# Editing an antibody Fv against Cas2

The target is the CRISPR-associated endoribonuclease Cas2 from Mycobacterium.

Target sequence: MEILVAYDISTASPDGERRLREIAKVCEGYGLRVQKSVFECQLEMREVRLLIHDVEKVIDPRTDRVAVYRLREPYRRYVVTRGRGPDVDWRQPVIL

Starting Fv, with heavy (H:) and light (L:) chains each numbered sequentially: VH: QVQLQESGPGLVAPSQSLSITCTVSGFSLDKYNMNWVRQPPGKGLEWLGMIGRRDILRYNSALKSRLSISKDNSKSQVFLKMNSLHTDDTARYYCAREEDNSIDYWGQGTTLTVSS VL: DIVLTQSPASLSASVGETVTITCRASGNVDYYFAWYQQKQGKSPQLLVYSVDKRADGVPSRFSGSGSGTQYSLKINSLQPEDFGSYYCQHQSRNSLTFGGGTKLEIK

In silico complex, binder last:
Amino acid sequence: MEILVAYDISTASPDGERRLREIAKVCEGYGLRVQKSVFECQLEMREVRLLIHDVEKVIDPRTDRVAVYRLREPYRRYVVTRGRGPDVDWRQPVIL
Amino acid sequence: QVQLQESGPGLVAPSQSLSITCTVSGFSLDKYNMNWVRQPPGKGLEWLGMIGRRDILRYNSALKSRLSISKDNSKSQVFLKMNSLHTDDTARYYCAREEDNSIDYWGQGTTLTVSS
Amino acid sequence: DIVLTQSPASLSASVGETVTITCRASGNVDYYFAWYQQKQGKSPQLLVYSVDKRADGVPSRFSGSGSGTQYSLKINSLQPEDFGSYYCQHQSRNSLTFGGGTKLEIK
Repeated sequence: MEILVAYDISTASPDGERRLREIAKVCEGYGLRVQKSVFECQLEMREVRLLIHDVEKVIDPRTDRVAVYRLREPYRRYVVTRGRGPDVDWRQPVIL
Repeated sequence: QVQLQESGPGLVAPSQSLSITCTVSGFSLDKYNMNWVRQPPGKGLEWLGMIGRRDILRYNSALKSRLSISKDNSKSQVFLKMNSLHTDDTARYYCAREEDNSIDYWGQGTTLTVSS
Repeated sequence: DIVLTQSPASLSASVGETVTITCRASGNVDYYFAWYQQKQGKSPQLLVYSVDKRADGVPSRFSGSGSGTQYSLKINSLQPEDFGSYYCQHQSRNSLTFGGGTKLEIK
């Protein structure tokens, strides 16, 4: 399955900054970052359920949001991209 | 300090199997994608495969039928197995850590010679 | 899968010169592009990631650039420690691909 994960983590506090780093680490284990808070994954249904479980353990549901989308296959036929590629410095604290 | 150390048999006969162990320290293995890369003598780098979170696997498609990657998070070890060895599998074999979609740390590598 | 064609395969240059190594992709690289340096007898080391970001500790004389199918590594004012091999690399969701390498030698 082609999966898109998009998240919005509140960074109003140091704990929010920690959760932002942690959710990126979780998602890196399942797929490839394509935008600051967006990952593309190719997973089986069981792995999607594990991804959702792992993400839920990280977020603060009062302040954070995560969406997991199943894309139509093959996803390249259904995605249009413009602008520069993923060249954000992920090694710095994420302001976004 | 991040360290990666490969260990393997050194010399193996053709048609036999390779087993290489990568022992890591300085980071939690369950939080990183780990890659295997080889380099034949005097030649370039060839990616073999990756093991990620929840043992999600990716393999070089040309080698997939002969490769198996696994890990043991409790021992901080990643394993590479390759079956049906040929003399052109002679190479230096590296384990490598992935962060932010690039390889940031490489082991020293271990040399495999496949010789009759 | 994307094929990376790296050129030149070898290059001779003097200390103080500026050199450019190029890498051509067989299709658009919409994901991650990196450069690695390998000194003789040593493991590769990350030099540039995300097309144009220098890894920690990499001198400012190294710069990466490119988009689409064309990518370059430029080394200004070569130093003695810069001689060795250079590899470009692309990463997609399912695979990781290296260029064939460029050997940079002292003239």

The structures and binding effects described here may be plausible, but they are predictions, not measurements.

## Candidate 1: L:V29->W, L:S50->W, L:R93->P

With L:V29->W, L:S50->W and L:R93->P, the modelled interface improves. In CDR-L1, L:W29 reaches target R76, where valine had no steady contact. In CDR-L2, L:W50 trades target D87 for R33, V88 and W90. In CDR-L3, proline gives up salt bridges to target E2 and E40 but still rests against L32 and E40. Added packing may outweigh the lost charge pairs, and all three edits enter the baseline.

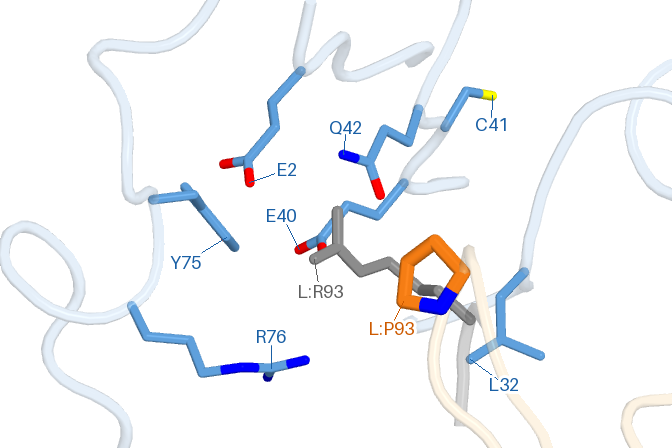
L:R93->P near target E2, L32 and E40, with the old side chain gray, the new orange and target residues blue. Here and below, any dashes link polar atoms that lie close in one sampled model; a bond that most other predictions lack is treated as absent in the text.

## Candidate 2: H:R58->D, H:E99->Q, L:W50->I

Combining H:R58->D, H:E99->Q and L:W50->I scores far below the baseline, with no reliable pose. The edits may disrupt the hydrogen bond from H:R58 (CDR-H2) to target Q42's backbone, the salt bridge from H:E99 (CDR-H3) to target K25, or the tryptophan's packing.

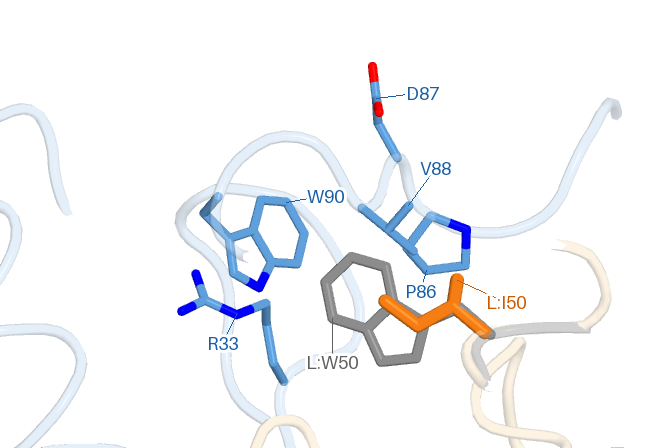
L:W50->I laid onto the baseline pose, near target R33, V88 and W90.

## Candidate 3: H:N33->T, H:G52->T, L:W50->S

The candidate with H:N33->T, H:G52->T and L:W50->S is expected to be a much weaker binder, and its placement is uncertain. In the baseline, H:N33 (CDR-H1) hydrogen-bonds to target E28's backbone, and H:G52 (CDR-H2) grazes target G29. Branched threonines might fit poorly so near the target's main chain.

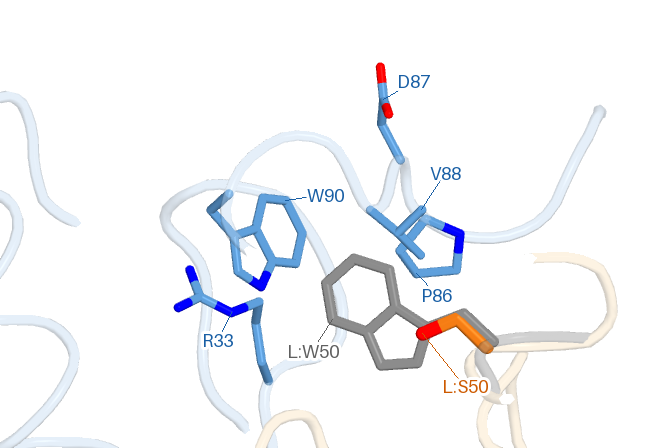
L:W50->S overlaid on the baseline pose beside target R33, V88 and W90.

## Candidate 4: L:Y31->I, L:K53->R

The modelled interface deteriorates with L:Y31->I and L:K53->R. In CDR-L1, L:Y31 lies against target L32 and V34 and hydrogen-bonds to E40 and R76. Isoleucine only skims the surface and the pose shifts, suggesting that tyrosine's reach matters. In CDR-L2, L:R53 brushes target R84 just as lysine does.

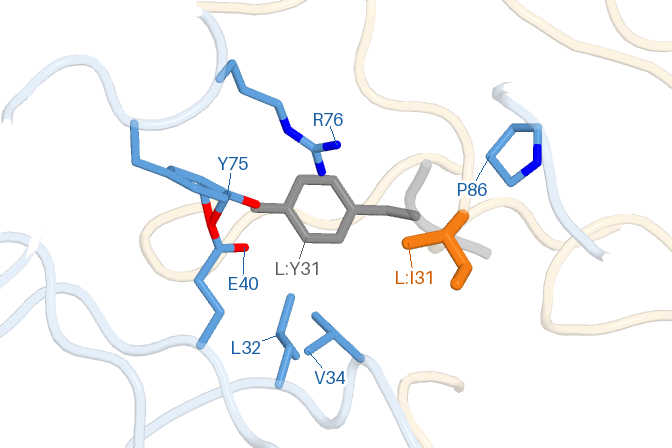
L:Y31->I among target L32, V34, E40 and R76.

## Candidate 5: H:K31->R, L:Y31->F

Pairing H:K31->R with L:Y31->F is inferior by the score. In CDR-H1, arginine exchanges a glancing contact with target K25 for a salt bridge to E22. Phenylalanine, however, loses the tyrosine's hydrogen bonds and close packing, so the hydroxyl may help seat the ring.

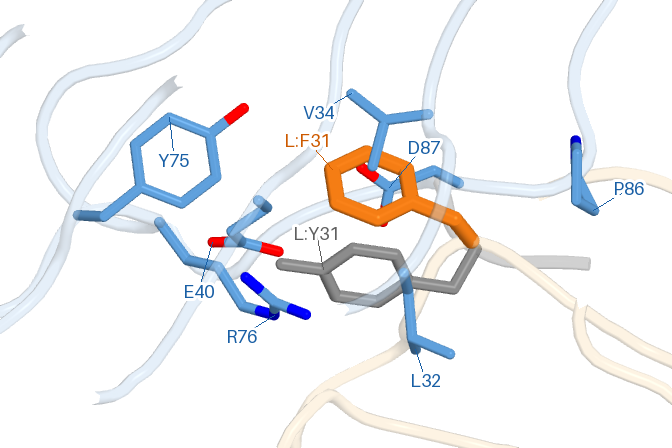
L:Y31->F beside target V34, E40 and R76.

## Candidate 6: H:E99->Y, L:Y49->S, L:W50->Y

Together, H:E99->Y, L:Y49->S and L:W50->Y score below the baseline. H:Y99 swaps the salt bridge with target K25 for a hydrogen bond to R91, while framework L:S49 loses a faint contact with that arginine. L:Y50 lies along target D87 to D89. Other heavy-chain contacts with target K25, E28 and Y30 vanish, which may explain the decline.

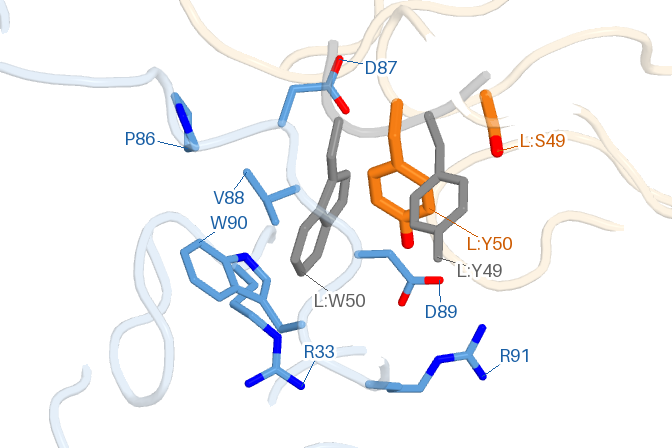
L:W50->Y and L:Y49->S near target D87, V88, D89 and R91.

## Candidate 7: L:D30->S, L:W50->V

With L:D30->S and L:W50->V, the Fv is expected to be a stronger binder, and both edits join the baseline. The CDR-L1 serine drops a hydrogen bond to target T81 and just grazes P86. Valine replaces the tryptophan's broad packing with a backbone hydrogen bond to target R84. These contacts do not clearly explain the gain.

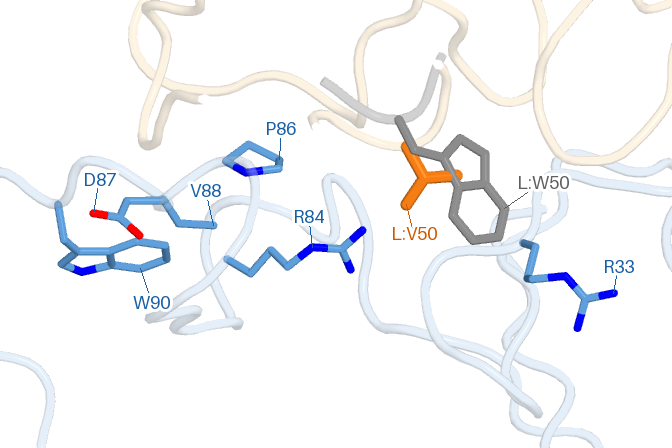
L:W50->V with target R33, R84 and W90.

## Candidate 8: H:Y32->W, L:V50->W, L:N94->M

Adding H:Y32->W, L:V50->W and L:N94->M makes the modelled interface deteriorate. Either CDR-H1 ring rests on target K25. L:W50 meets target R33 but lacks the R84 bond, and the CDR-L3 methionine touches target Q42 without asparagine's hydrogen bond. L:N28 also leaves target D89. No single edit can be blamed.

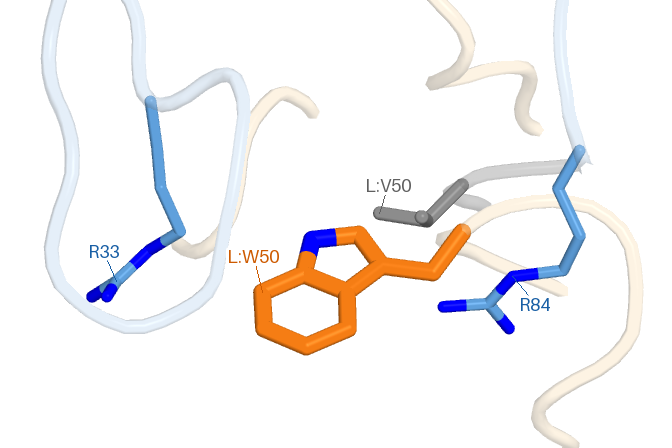
L:V50->W near target R33 and R84.

## Candidate 9: H:R54->W, H:N101->D, L:V51->A

The set H:R54->W, H:N101->D and L:V51->A is far inferior by the score and yields no trustworthy pose. Tryptophan cannot keep the salt bridge from H:R54 (CDR-H2) to target D54. Aspartate adds charge where H:N101 (CDR-H3) meets target L32 and the R33 backbone. Either could be costly, whereas L:V51 (CDR-L2) only brushes target G85.

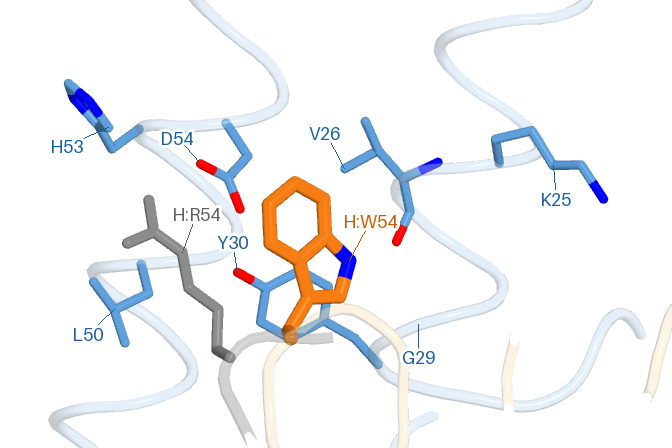
H:R54->W placed on the baseline pose near target Y30, L50 and D54.

## Candidate 10: H:Y32->W, L:V50->W

H:Y32->W with L:V50->W scores below the baseline. Contacts with target K25 and R84 persist, and L:W50 adds R33. Yet H:N101 stops packing against target L32 and L:N28 against target D89, hinting that extra bulk disturbs other contacts.

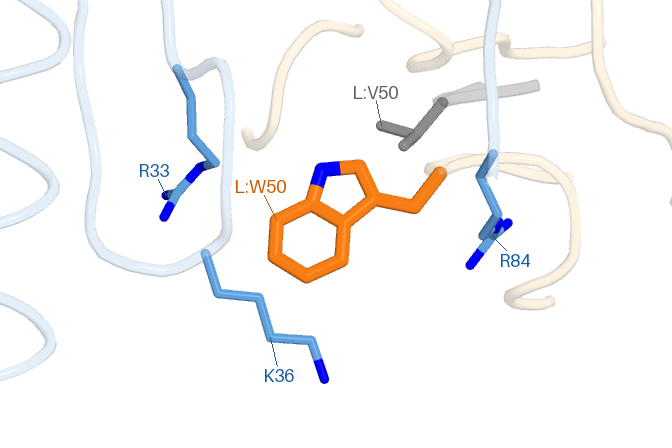
L:V50->W with target R33, K36 and R84.

## Candidate 11: L:V50->W, L:N94->M

A weaker binder is expected from L:V50->W plus L:N94->M. Tryptophan lies against target R33 and R84, but methionine forfeits the hydrogen bond to target Q42, and L:N28 again leaves target D89. Restoring L:W50 is common to candidates 8, 10 and 11, making it the likeliest cause, though it is not tested alone.

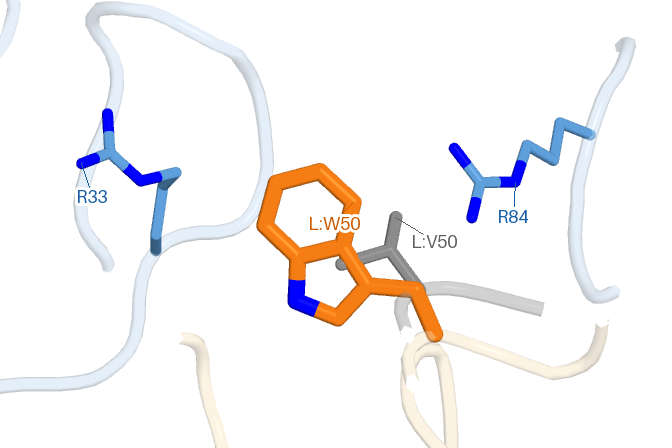
L:V50->W beside target R33 and R84.

## Candidate 12: H:N101->K, L:N94->V

The modelled interface deteriorates sharply under H:N101->K and L:N94->V. Lysine bonds to the backbone of target E28 and G31 instead of R33, while valine retains only packing against target Q42. The pose moves, and H:N33, L:N28 and L:W29 lose contacts. Lysine may be too long for this site.

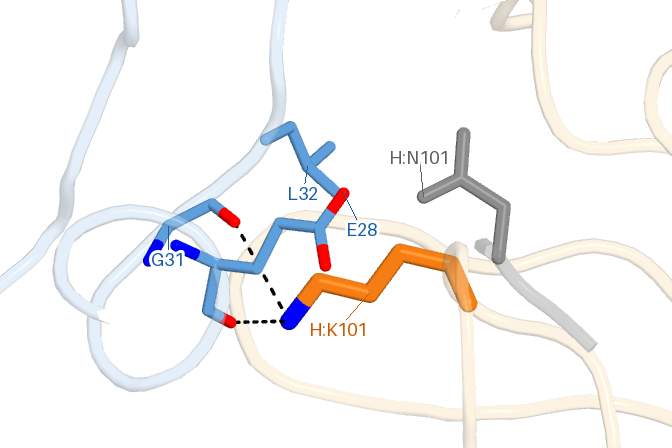
H:N101->K near target E28, G31 and L32, with the old binder laid onto the new pose.

## Candidate 13: H:Y32->W, H:E99->N

H:Y32->W with H:E99->N scores about level with the baseline, so neither is kept. The ring still rests on target K25, and asparagine turns the K25 salt bridge into a hydrogen bond. A new salt bridge between H:D100 and target R33 may compensate.

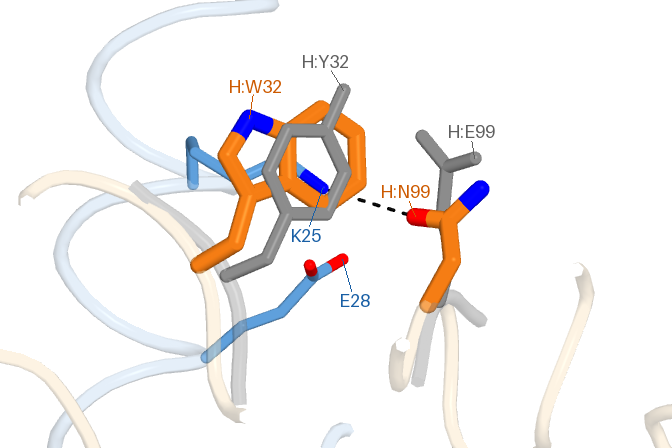
H:E99->N and H:Y32->W near target K25 and E28.

## Candidate 14: H:E99->N, L:N94->I

The pair H:E99->N and L:N94->I is superior by the score and becomes the baseline. H:N99 again hydrogen-bonds to target K25, and H:D100 pairs with target R33. Isoleucine keeps the packing against target Q42 without the hydrogen bond. Comparison with candidate 13 suggests that either isoleucine helps or H:W32 masks a benefit of H:N99.

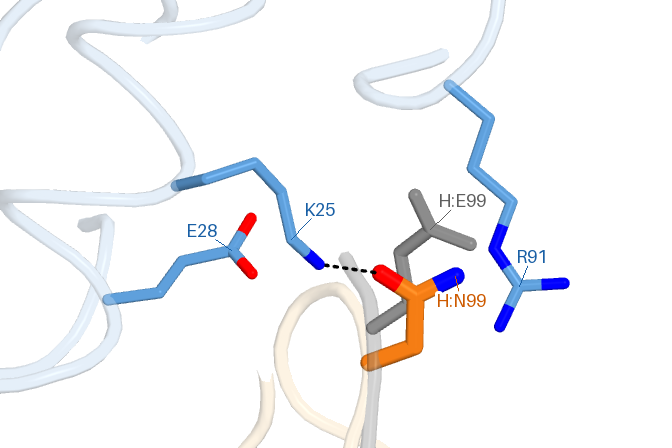
H:E99->N with target K25, E28 and R91.

## Candidate 15: H:D100->L, L:K53->Q, L:S92->F

With H:D100->L, L:K53->Q and L:S92->F, the design is expected to be a weaker binder. The CDR-H3 leucine meets target R91 and removes a like-charge approach to E28, but sacrifices the R33 salt bridge. L:Q53 newly grazes target V88 and D89, and L:F92 (CDR-L3) reaches Q42. The pose shifts and H:N101 loses its backbone bond, so the losses plausibly outweigh the new contacts.

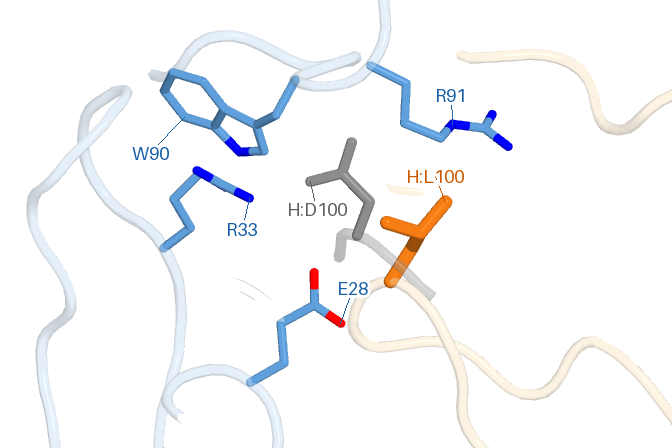
H:D100->L among target E28, R33 and R91.

## Candidate 16: H:R58->N, L:Y31->F, L:Q91->W

The combination of H:R58->N, L:Y31->F and L:Q91->W scores far below the baseline and cannot be placed reliably. It shortens the side chain bonding to target Q42, removes the hydroxyl bonding to target E40, and may crowd the spot where L:Q91 (CDR-L3) meets target L32.

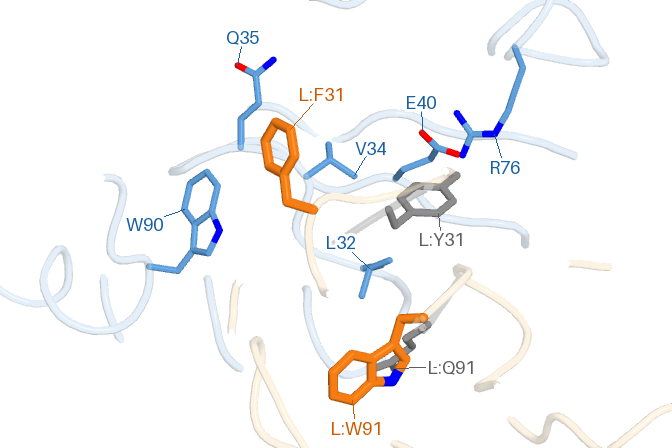
L:Y31->F and L:Q91->W laid onto the baseline pose near target L32, V34 and E40.

## Candidate 17: H:D100->S, H:S102->K

The CDR-H3 pair H:D100->S and H:S102->K is inferior by the score. H:S100 hydrogen-bonds to target E28 but loses the R33 salt bridge, and H:K102, like the serine it replaces, has no steady partner. As in candidate 15, H:N101 loses its backbone bond, suggesting that aspartate helps position the loop.

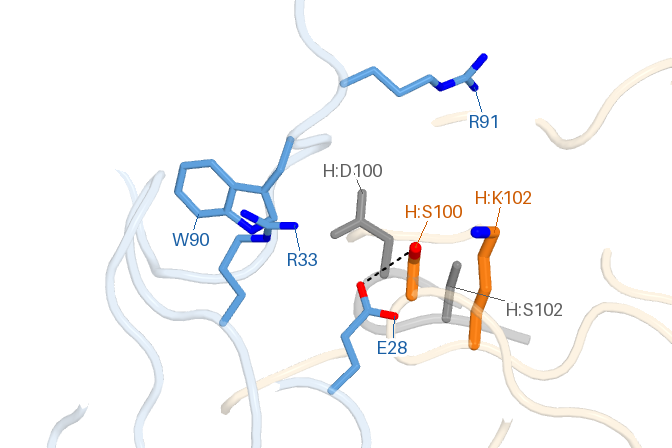
H:D100->S and H:S102->K near target E28, R33 and R91.

## What Cas2 wants from a binder

Candidate 14 is the best overall, scoring far above the start with a confidently predicted interface. It carries H:E99->N, L:V29->W, L:D30->S, L:S50->V, L:R93->P and L:N94->I.

Final sequence: VH: QVQLQESGPGLVAPSQSLSITCTVSGFSLDKYNMNWVRQPPGKGLEWLGMIGRRDILRYNSALKSRLSISKDNSKSQVFLKMNSLHTDDTARYYCARENDNSIDYWGQGTTLTVSS VL: DIVLTQSPASLSASVGETVTITCRASGNWSYYFAWYQQKQGKSPQLLVYVVDKRADGVPSRFSGSGSGTQYSLKINSLQPEDFGSYYCQHQSPISLTFGGGTKLEIK

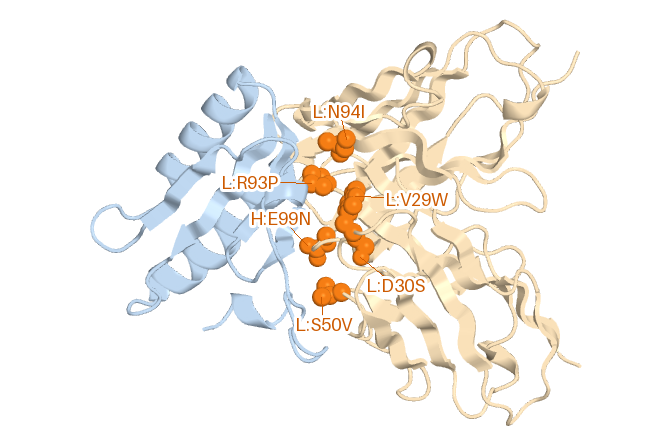
The final complex, with the target pale blue, the binder pale orange and side chains that differ from the start as orange spheres.

The predictions favor covering the hydrophobic target residues L32 and V34 with L:Y31, L:Y32, L:Q91, L:P93 and H:N101, with the L:Y31 hydroxyl bonded to target E40. Nonpolar L:W29 and L:I94 add packing against target R76 and Q42.

On the heavy chain, they favor neutral amides: H:N33 and H:N101 for the target backbone, and H:N99 for target K25, which also takes an aromatic ring from H:Y32. Charge pairs join H:R54 to target D54 and H:D100 to target R33. H:R53 and H:I56 cover target Y30, while the long H:R58 reaches target Q42's backbone.

The predictions disfavor replacing L:Y31, H:R58, H:D100 or H:N101, or returning L:V50 to tryptophan. Because every candidate combines edits, these preferences for individual positions remain inferences.